Engineer: The target is a DUF1579 domain-containing protein from Nocardia.

Target sequence: MAAQLVELGVLVGTWEVNSPQFPGPPGRTVVEWLADGAYLLLRDTVPEPGPSGTWVIGADDDEQGLTVLHHDERGVSRVYRSAFGGGHWRVWRDAPGFSQRFTATLDETGTTLRGAWETSADGARWEHDFDLIYRRIG

Starting minibinder: GERKYKRVTVVYNAKYDPEEGIVKGELLSITDEKLRKYVEHIVGKHLAKNPYEAAKINVNHLKEVLAARNVKVKVEGDGKEATVTITFEVPE

In silico complex, binder last:
Amino acid sequence: MAAQLVELGVLVGTWEVNSPQFPGPPGRTVVEWLADGAYLLLRDTVPEPGPSGTWVIGADDDEQGLTVLHHDERGVSRVYRSAFGGGHWRVWRDAPGFSQRFTATLDETGTTLRGAWETSADGARWEHDFDLIYRRIG
Amino acid sequence: GERKYKRVTVVYNAKYDPEEGIVKGELLSITDEKLRKYVEHIVGKHLAKNPYEAAKINVNHLKEVLAARNVKVKVEGDGKEATVTITFEVPE
């Protein structure tokens, strides 16, 4: 098993999720191991208008990084790349006109994960999109 | 189950700010008030050199964030300021 996937397992548990840019009731993310530790599943429940969905995260074939399979209630299917180490989590996707990246840092107690999504129309210049703050509740 | 779609029309003003190198958008009207805060966020500002470039970015964000389809855009103005109308469909 790739070391990054094992390390990402520190996120296993239940989290409440808020975004300062979208005030309202919190979302919830449940993180659990699948297939006897082969994959992580993140299950997001988000207040309307959503979208709720899932990430299945596994090691790349060459074990150099992580692959995220995204599916949500809009019918959207996306593949992201990911890396994790030292409490720093990166998730990204390069696509024409709408590249995305997420960076987050887990605090020393493992109870608050603070992250932000950014987008790029040209793959070179990046703009902040929104923040996500996860707080562990289980 | 079968997904139903609703039509949404958005009108916003776009203005290029040369000091910041951004186009700022101000939502003027939207036919689905439940989406107001998301659309305000989407059109609010982008790194772009004119309202037309920013409108292309907004279209991509509508598609990627709201799963919008059948997006049609009308830009009326010049390279510094424009009124933009976008009509699109989103899942109900």

Analyst: All structures and binding effects here are computed estimates that still need experimental confirmation.

Engineer: The first variant changes the binder's H to L at position 41 and N to Q at position 60. H41, in helix 1, rests on target Q21 and F22 and hydrogen-bonds to D129's side chain and backbone. N60, in helix 2, hydrogen-bonds to target G97's backbone. Would the binder lose grip?

Analyst: Yes, its predicted grip loosens drastically, and no reliable complex emerges. Leucine cannot make histidine's hydrogen bonds, and glutamine may overreach G97, but either change could be responsible. The starting design remains the running best.

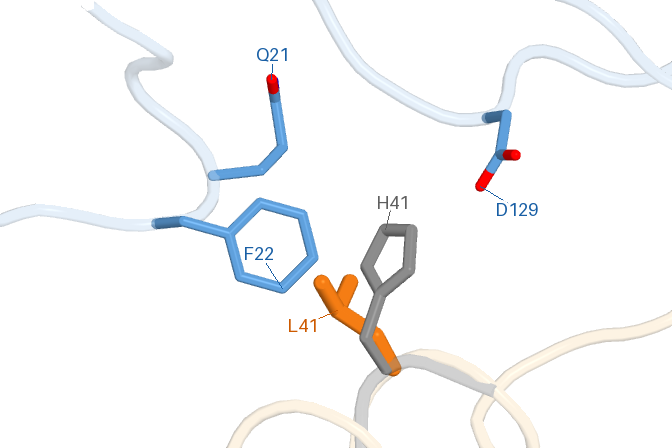
H to L at position 41, overlaid on the earlier pose near Q21, F22 and D129, with the old side chain gray, the new orange and target residues blue. In every panel, a dashed line is a polar contact in that particular model; a bond that most other predictions lack is treated as absent in the text.

Engineer: Binder K37, in helix 1, hydrogen-bonds to target P23's backbone. In which direction does K to R at position 37 push binding?

Analyst: Nowhere much; predicted binding stays about level. Arginine makes the same bond, so the two long, positive side chains seem interchangeable here. The running best keeps its lysine.

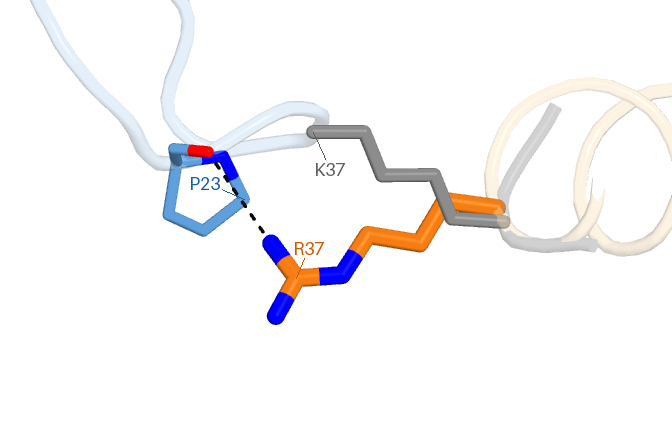
K to R at position 37, beside target P23.

Engineer: Next come R to W at position 3 and H to A at position 61. The binder's loop residue R3 hydrogen-bonds to target E73's backbone and leans on R74. H61, in helix 2, lies against target F98 and T119. True or false: this variant binds less tightly than the running best.

Analyst: True, it is predicted to bind far less tightly, with no dependable placement on the target. Alanine removes a packing ring, while tryptophan replaces a flexible, charged arm with rigid bulk. Either could hurt, and neither is kept.

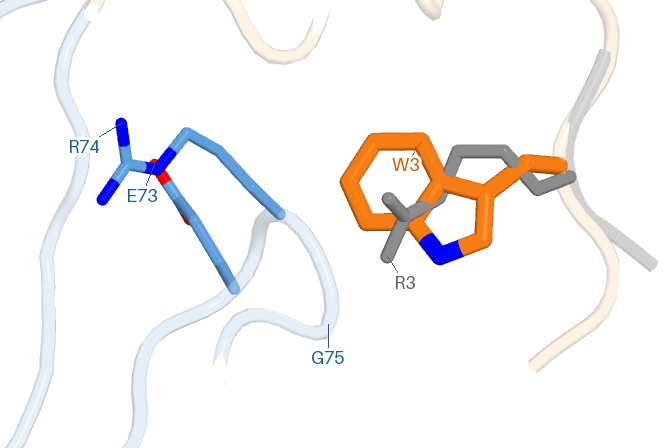
R to W at position 3, overlaid on the earlier pose near target E73, R74 and G75.

Engineer: Binder L47, in strand 3, touches target E127 and hydrogen-bonds to it through the backbone. A67, in a loop, touches target R74. Is the binder improved by L to Y at position 47 with A to E at position 67?

Analyst: It appears not; predicted binding worsens greatly, leaving no trustworthy pose. Glutamate near arginine sounds attractive, but both replacements are larger and may crowd their surroundings. Their effects cannot be separated, and both are dropped.

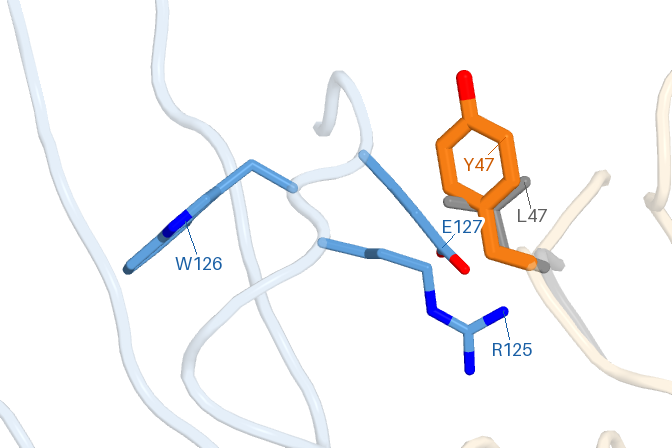
L to Y at position 47, with target R125, W126 and E127.

Engineer: Take K to R at position 45 and L to K at position 47. In strand 3, binder K45 only grazes target E127, while L47 has its packing and backbone bond there. Is this variant better, worse or the same?

Analyst: Much worse in the prediction, which finds no convincing complex. Arginine preserves the charge at 45, so I suspect the lysine, which replaces a greasy side chain with a positive one near target R125. The pair cannot prove that, and the running best stands.

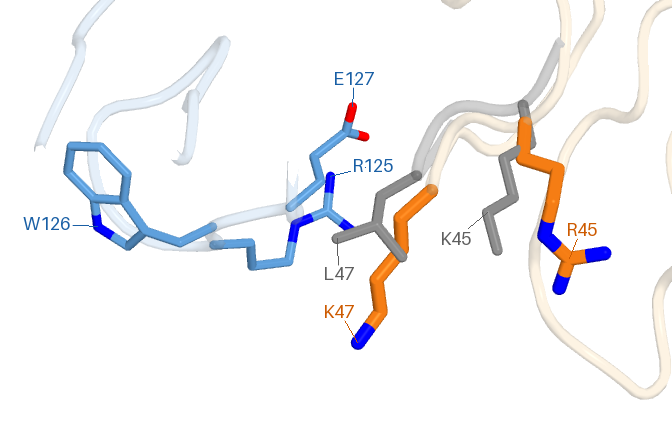
L to K at position 47 and K to R at position 45, overlaid on the earlier pose near target R125, W126 and E127.

Engineer: In helix 2, binder H61 contacts target F98 and T119. E64 touches F98, forms a salt bridge with target R78 and makes backbone hydrogen bonds to R74 and R78. Could H to R at position 61 with E to Q at position 64 boost affinity?

Analyst: No, predicted affinity falls, so both are discarded. R61 keeps F98 and gains a salt bridge to target D129, but leaves T119. Q64 still touches F98 and hydrogen-bonds to R78, but loses the salt bridge and the R74 bond. Binder H46 also stops packing against target E127. The new charge pair apparently cannot cover these losses.

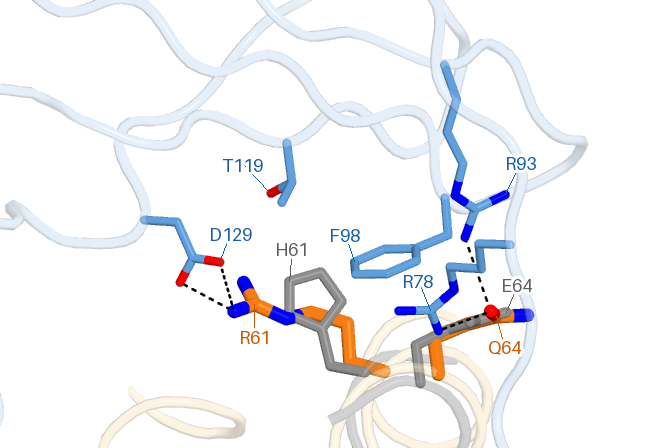
E to Q at position 64 and H to R at position 61, among target R78, R93, F98, T119 and D129.

Engineer: Binder N13, in strand 1, has no lasting target contact, while Y38, in helix 1, sits against target F22 and P49. Would N to R at position 13 with Y to M at position 38 loosen the grip?

Analyst: No, the predicted grip tightens, and this becomes the running best. R13 also makes no lasting contact, and M38 touches only F22, so the contacts do not explain the gain. Flexible methionine might fit that ring more comfortably, but neither change can be credited alone.

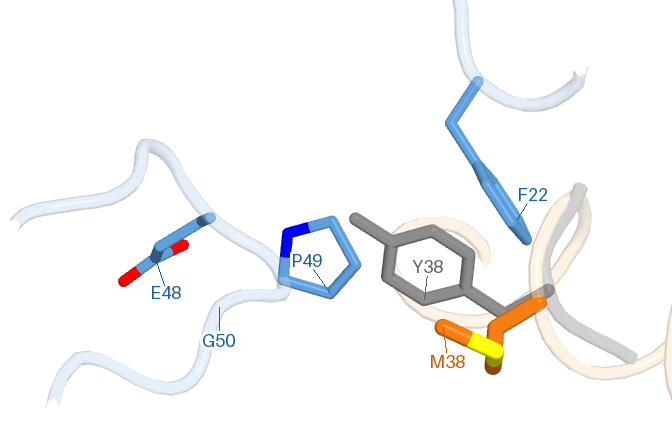
Y to M at position 38, with target F22, E48, P49 and G50.

Engineer: Binder H46, in strand 3, touches and hydrogen-bonds to target E127. E64 now has salt bridges to target R78 and R93, a backbone bond to R78 and contact with F98. Which way do H to R at position 46 and E to R at position 64 push binding?

Analyst: Steeply downward in the prediction, with no credible bound arrangement. R64 would face two target arginines, probably turning attraction into repulsion, though this variant alone cannot assign blame. The pair is set aside.

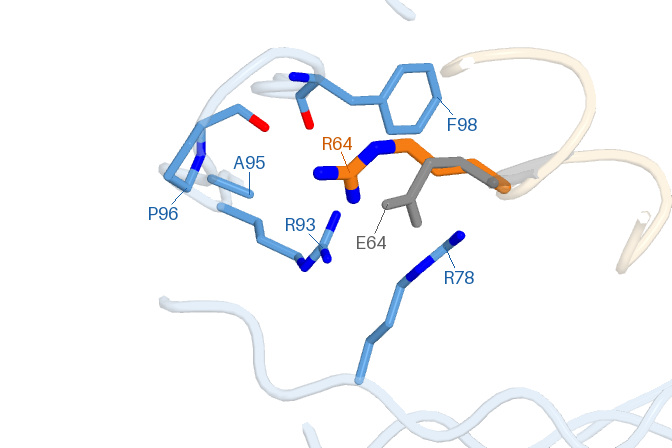
E to R at position 64, overlaid on the earlier pose near target R78, R93, A95, P96 and F98.

Engineer: Now take only H to R at position 46, replacing the histidine that bonds to target E127. True or false: this variant binds less tightly than the running best.

Analyst: False; it is predicted to bind more tightly and becomes the running best. R46 lies along E127 and forms a salt bridge, although binder L47 stops packing there. Arginine's dependable positive charge probably suits the glutamate better than a mostly neutral histidine. This also points to R64 as the previous variant's problem.

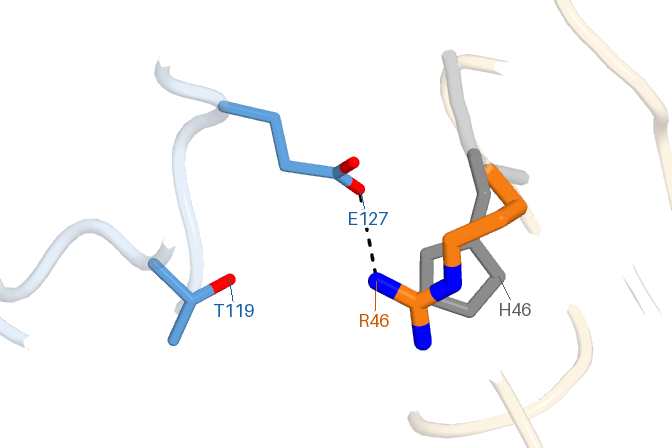
H to R at position 46, with target T119 and E127.

Engineer: Binder R3 now hydrogen-bonds to target R74's backbone, and R46 pairs with E127. Is the binder improved by R to T at position 3 with R to Q at position 46?

Analyst: It appears not; modelled binding worsens severely, and the placement becomes unreliable. Glutamine cannot form the salt bridge, and threonine may be too short to reach R74. Either loss could matter, so both arginines stay.

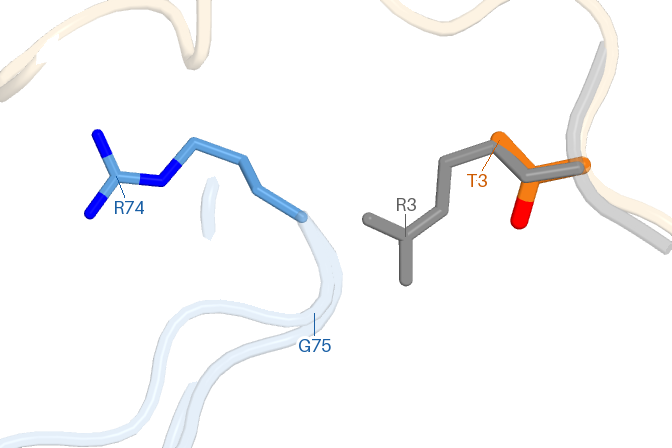
R to T at position 3, overlaid on the earlier pose near target R74 and G75.

Engineer: Binder K37 now just brushes target F22. V65, in helix 2, touches target F98 and makes a backbone hydrogen bond to R74. With K to I at position 37 and V to K at position 65, is binding better, worse or the same?

Analyst: Better, by prediction, and both changes join the running best. I37 settles against F22. K65 gives up F98 but keeps the backbone bond and adds a salt bridge to target D129, while binder E64 regains its backbone bond to R74. A greasy group beside a ring and a positive charge beside an acid could each help.

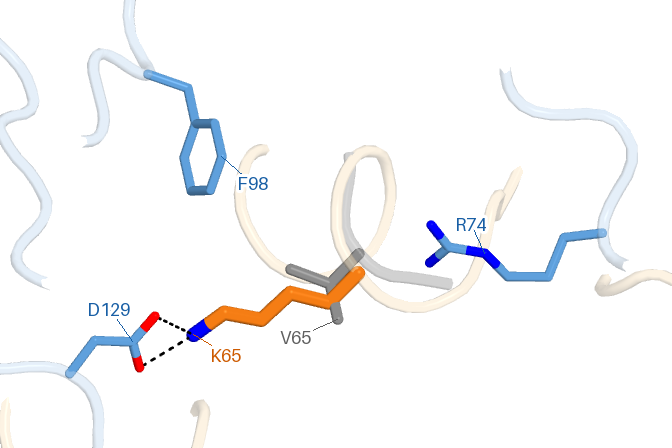
V to K at position 65, with target R74, F98 and D129.

Engineer: Binder R46 still has its packing and salt bridge with target E127. Could R to Y at position 46 boost affinity?

Analyst: No, predicted affinity drops sharply, and arginine stays. Y46 hardly reaches E127, and added packing by binder L47 on E127 and A67 on target R74 does not compensate. The position seems to favor positive charge, with the bulky, neutral tyrosine a poor substitute.

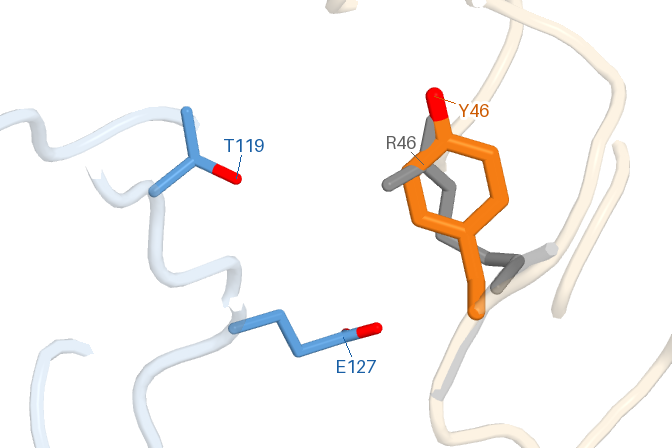
R to Y at position 46, with target T119 and E127.

Engineer: Binder H41 still rests on target Q21 and F22 and bonds to D129's side chain and backbone. Would H to S at position 41 cost grip?

Analyst: Yes, the predicted grip loosens greatly, so histidine stays. S41 retains only the F22 contact. Binder R46 also loses its packing on E127, and E64 its bond to R74. Serine is polar but probably too short to bridge these target residues. Histidine's combination of ring and hydrogen bonding fits the earlier leucine result too.

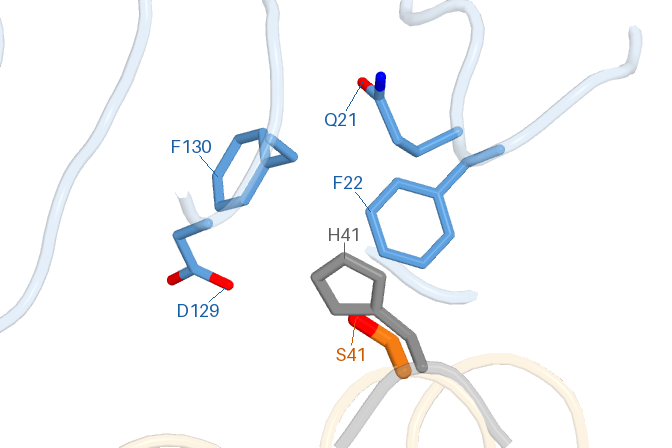
H to S at position 41, with target Q21, F22, D129 and F130.

Engineer: Binder H61 still spans target F98 and T119. In which direction does H to S at position 61 push binding?

Analyst: Downward, according to the prediction, and the change is dropped. S61 keeps F98 but loses T119, and binder N60's new contact with F98 does not make up for it. Serine probably covers too little of this surface.

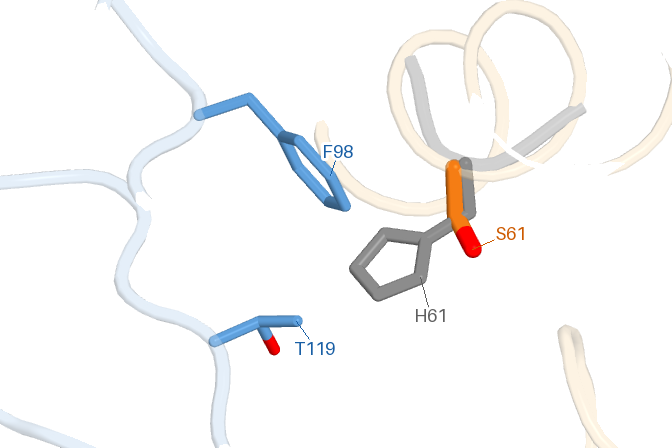
H to S at position 61, with target F98 and T119.

Engineer: Consider H to F at position 61 with A to Y at position 67. H61 has those same contacts, and binder A67 only skims target R74 and V76. True or false: this variant binds less tightly than the running best.

Analyst: True, predicted binding is weaker, and neither is kept. F61 covers F98, T119 and target A121, while Y67 packs against R74 and V76 and hydrogen-bonds to target D72. Binder L47 and K65 gain packing too. However, R46 loses its packing on E127, and E64 loses its R74 bond and R93 salt bridge. The added bulk may shift the binder away from more valuable contacts.

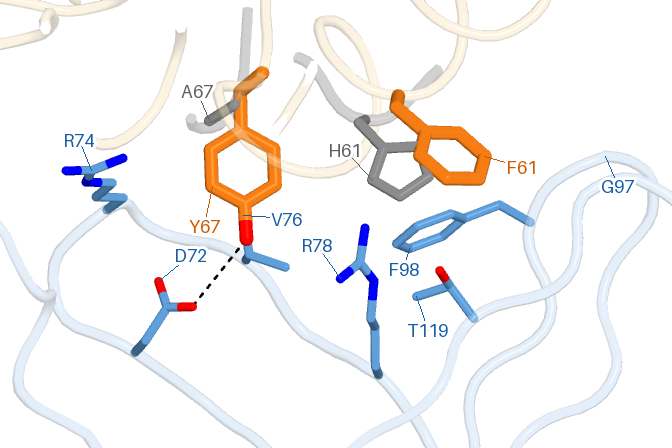
H to F at position 61 and A to Y at position 67, among target D72, R74, V76, R78, G97, F98 and T119.

Engineer: Binder E64 pairs with target R78 and R93, touches F98 and makes backbone bonds to R74 and R78. K65 pairs with D129 and has a backbone bond to R74. Do E to Y at position 64 and K to R at position 65 improve the binder?

Analyst: It appears not; predicted binding worsens, and the running best holds. R65 reproduces lysine's contacts. Y64 lies against R78 and F98 and keeps the backbone bond to R78, but loses both salt bridges and the R74 bond. The missing negative charge is the likelier cause, consistent with the glutamine and arginine variants.

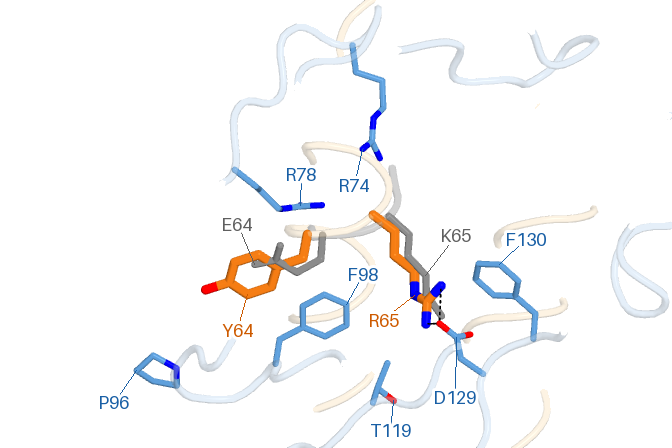
E to Y at position 64 and K to R at position 65, among target R74, R78, P96, F98, T119, D129 and F130.

Engineer: Binder I37 rests on target F22. L47 now leans on target R125 and keeps its backbone bond to E127. With I to D at position 37 and L to R at position 47, is binding better, worse or the same?

Analyst: Worse in the prediction, so neither carries forward. D37 scarcely touches F22. R47 keeps leucine's contacts but brings positive charge close to R125. Binder R46 loses its packing on E127, while A67 gains some on R74. Lost greasy contact and charge repulsion could both contribute.

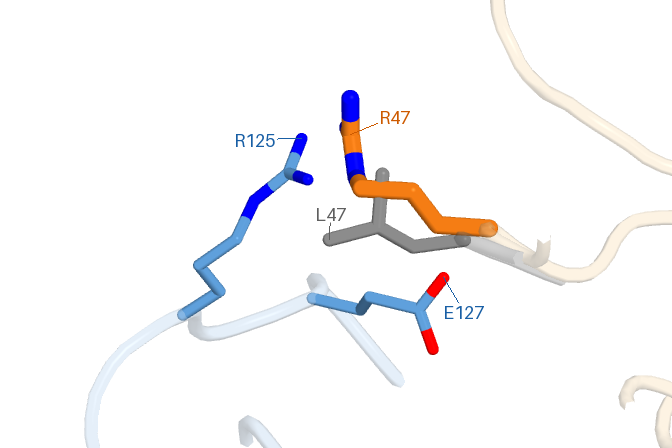
L to R at position 47, with target R125 and E127.

Engineer: Which design is best overall?

Analyst: The one with N to R at position 13, K to I at position 37, Y to M at position 38, H to R at position 46 and V to K at position 65. It is predicted to bind far better than the start, with a confidently modelled interface.

Final sequence: GERKYKRVTVVYRAKYDPEEGIVKGELLSITDEKLRIMVEHIVGKRLAKNPYEAAKINVNHLKEKLAARNVKVKVEGDGKEATVTITFEVPE

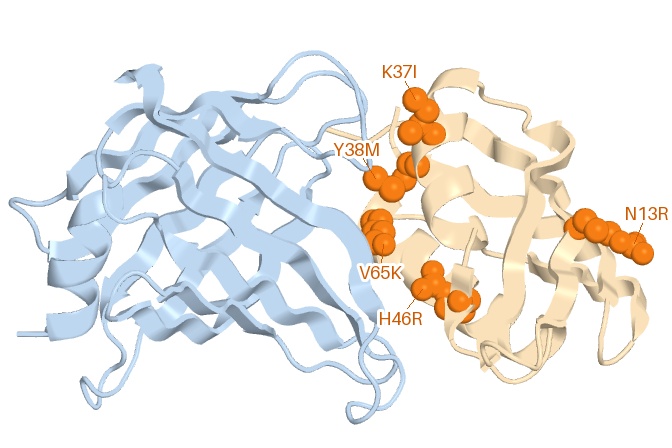
The final complex, with the target pale blue, the binder pale orange and side chains that differ from the start as orange spheres.

Engineer: What does this target want from a binder?

Analyst: The predictions favor matched charges: arginine at binder position 46 for target E127, glutamate at 64 for target R78 and R93, and probably a positive residue at 65 for target D129. They favor histidine at 41, bridging target Q21, F22 and D129, and at 61, covering target F98 and T119.

Greasy side chains appear to suit 37 and 38 beside target F22, and 47 beside target R125, though that evidence comes from paired changes. Binder R3, I57 and N60 complete the interface at target R74, A121 and G97, respectively.

The predictions argue against shrinking either histidine or removing the charge at 46 or 64. Less firmly, they discourage positive charge at 47, and extra bulk around 61 and 67 that adds contacts at the expense of a salt bridge.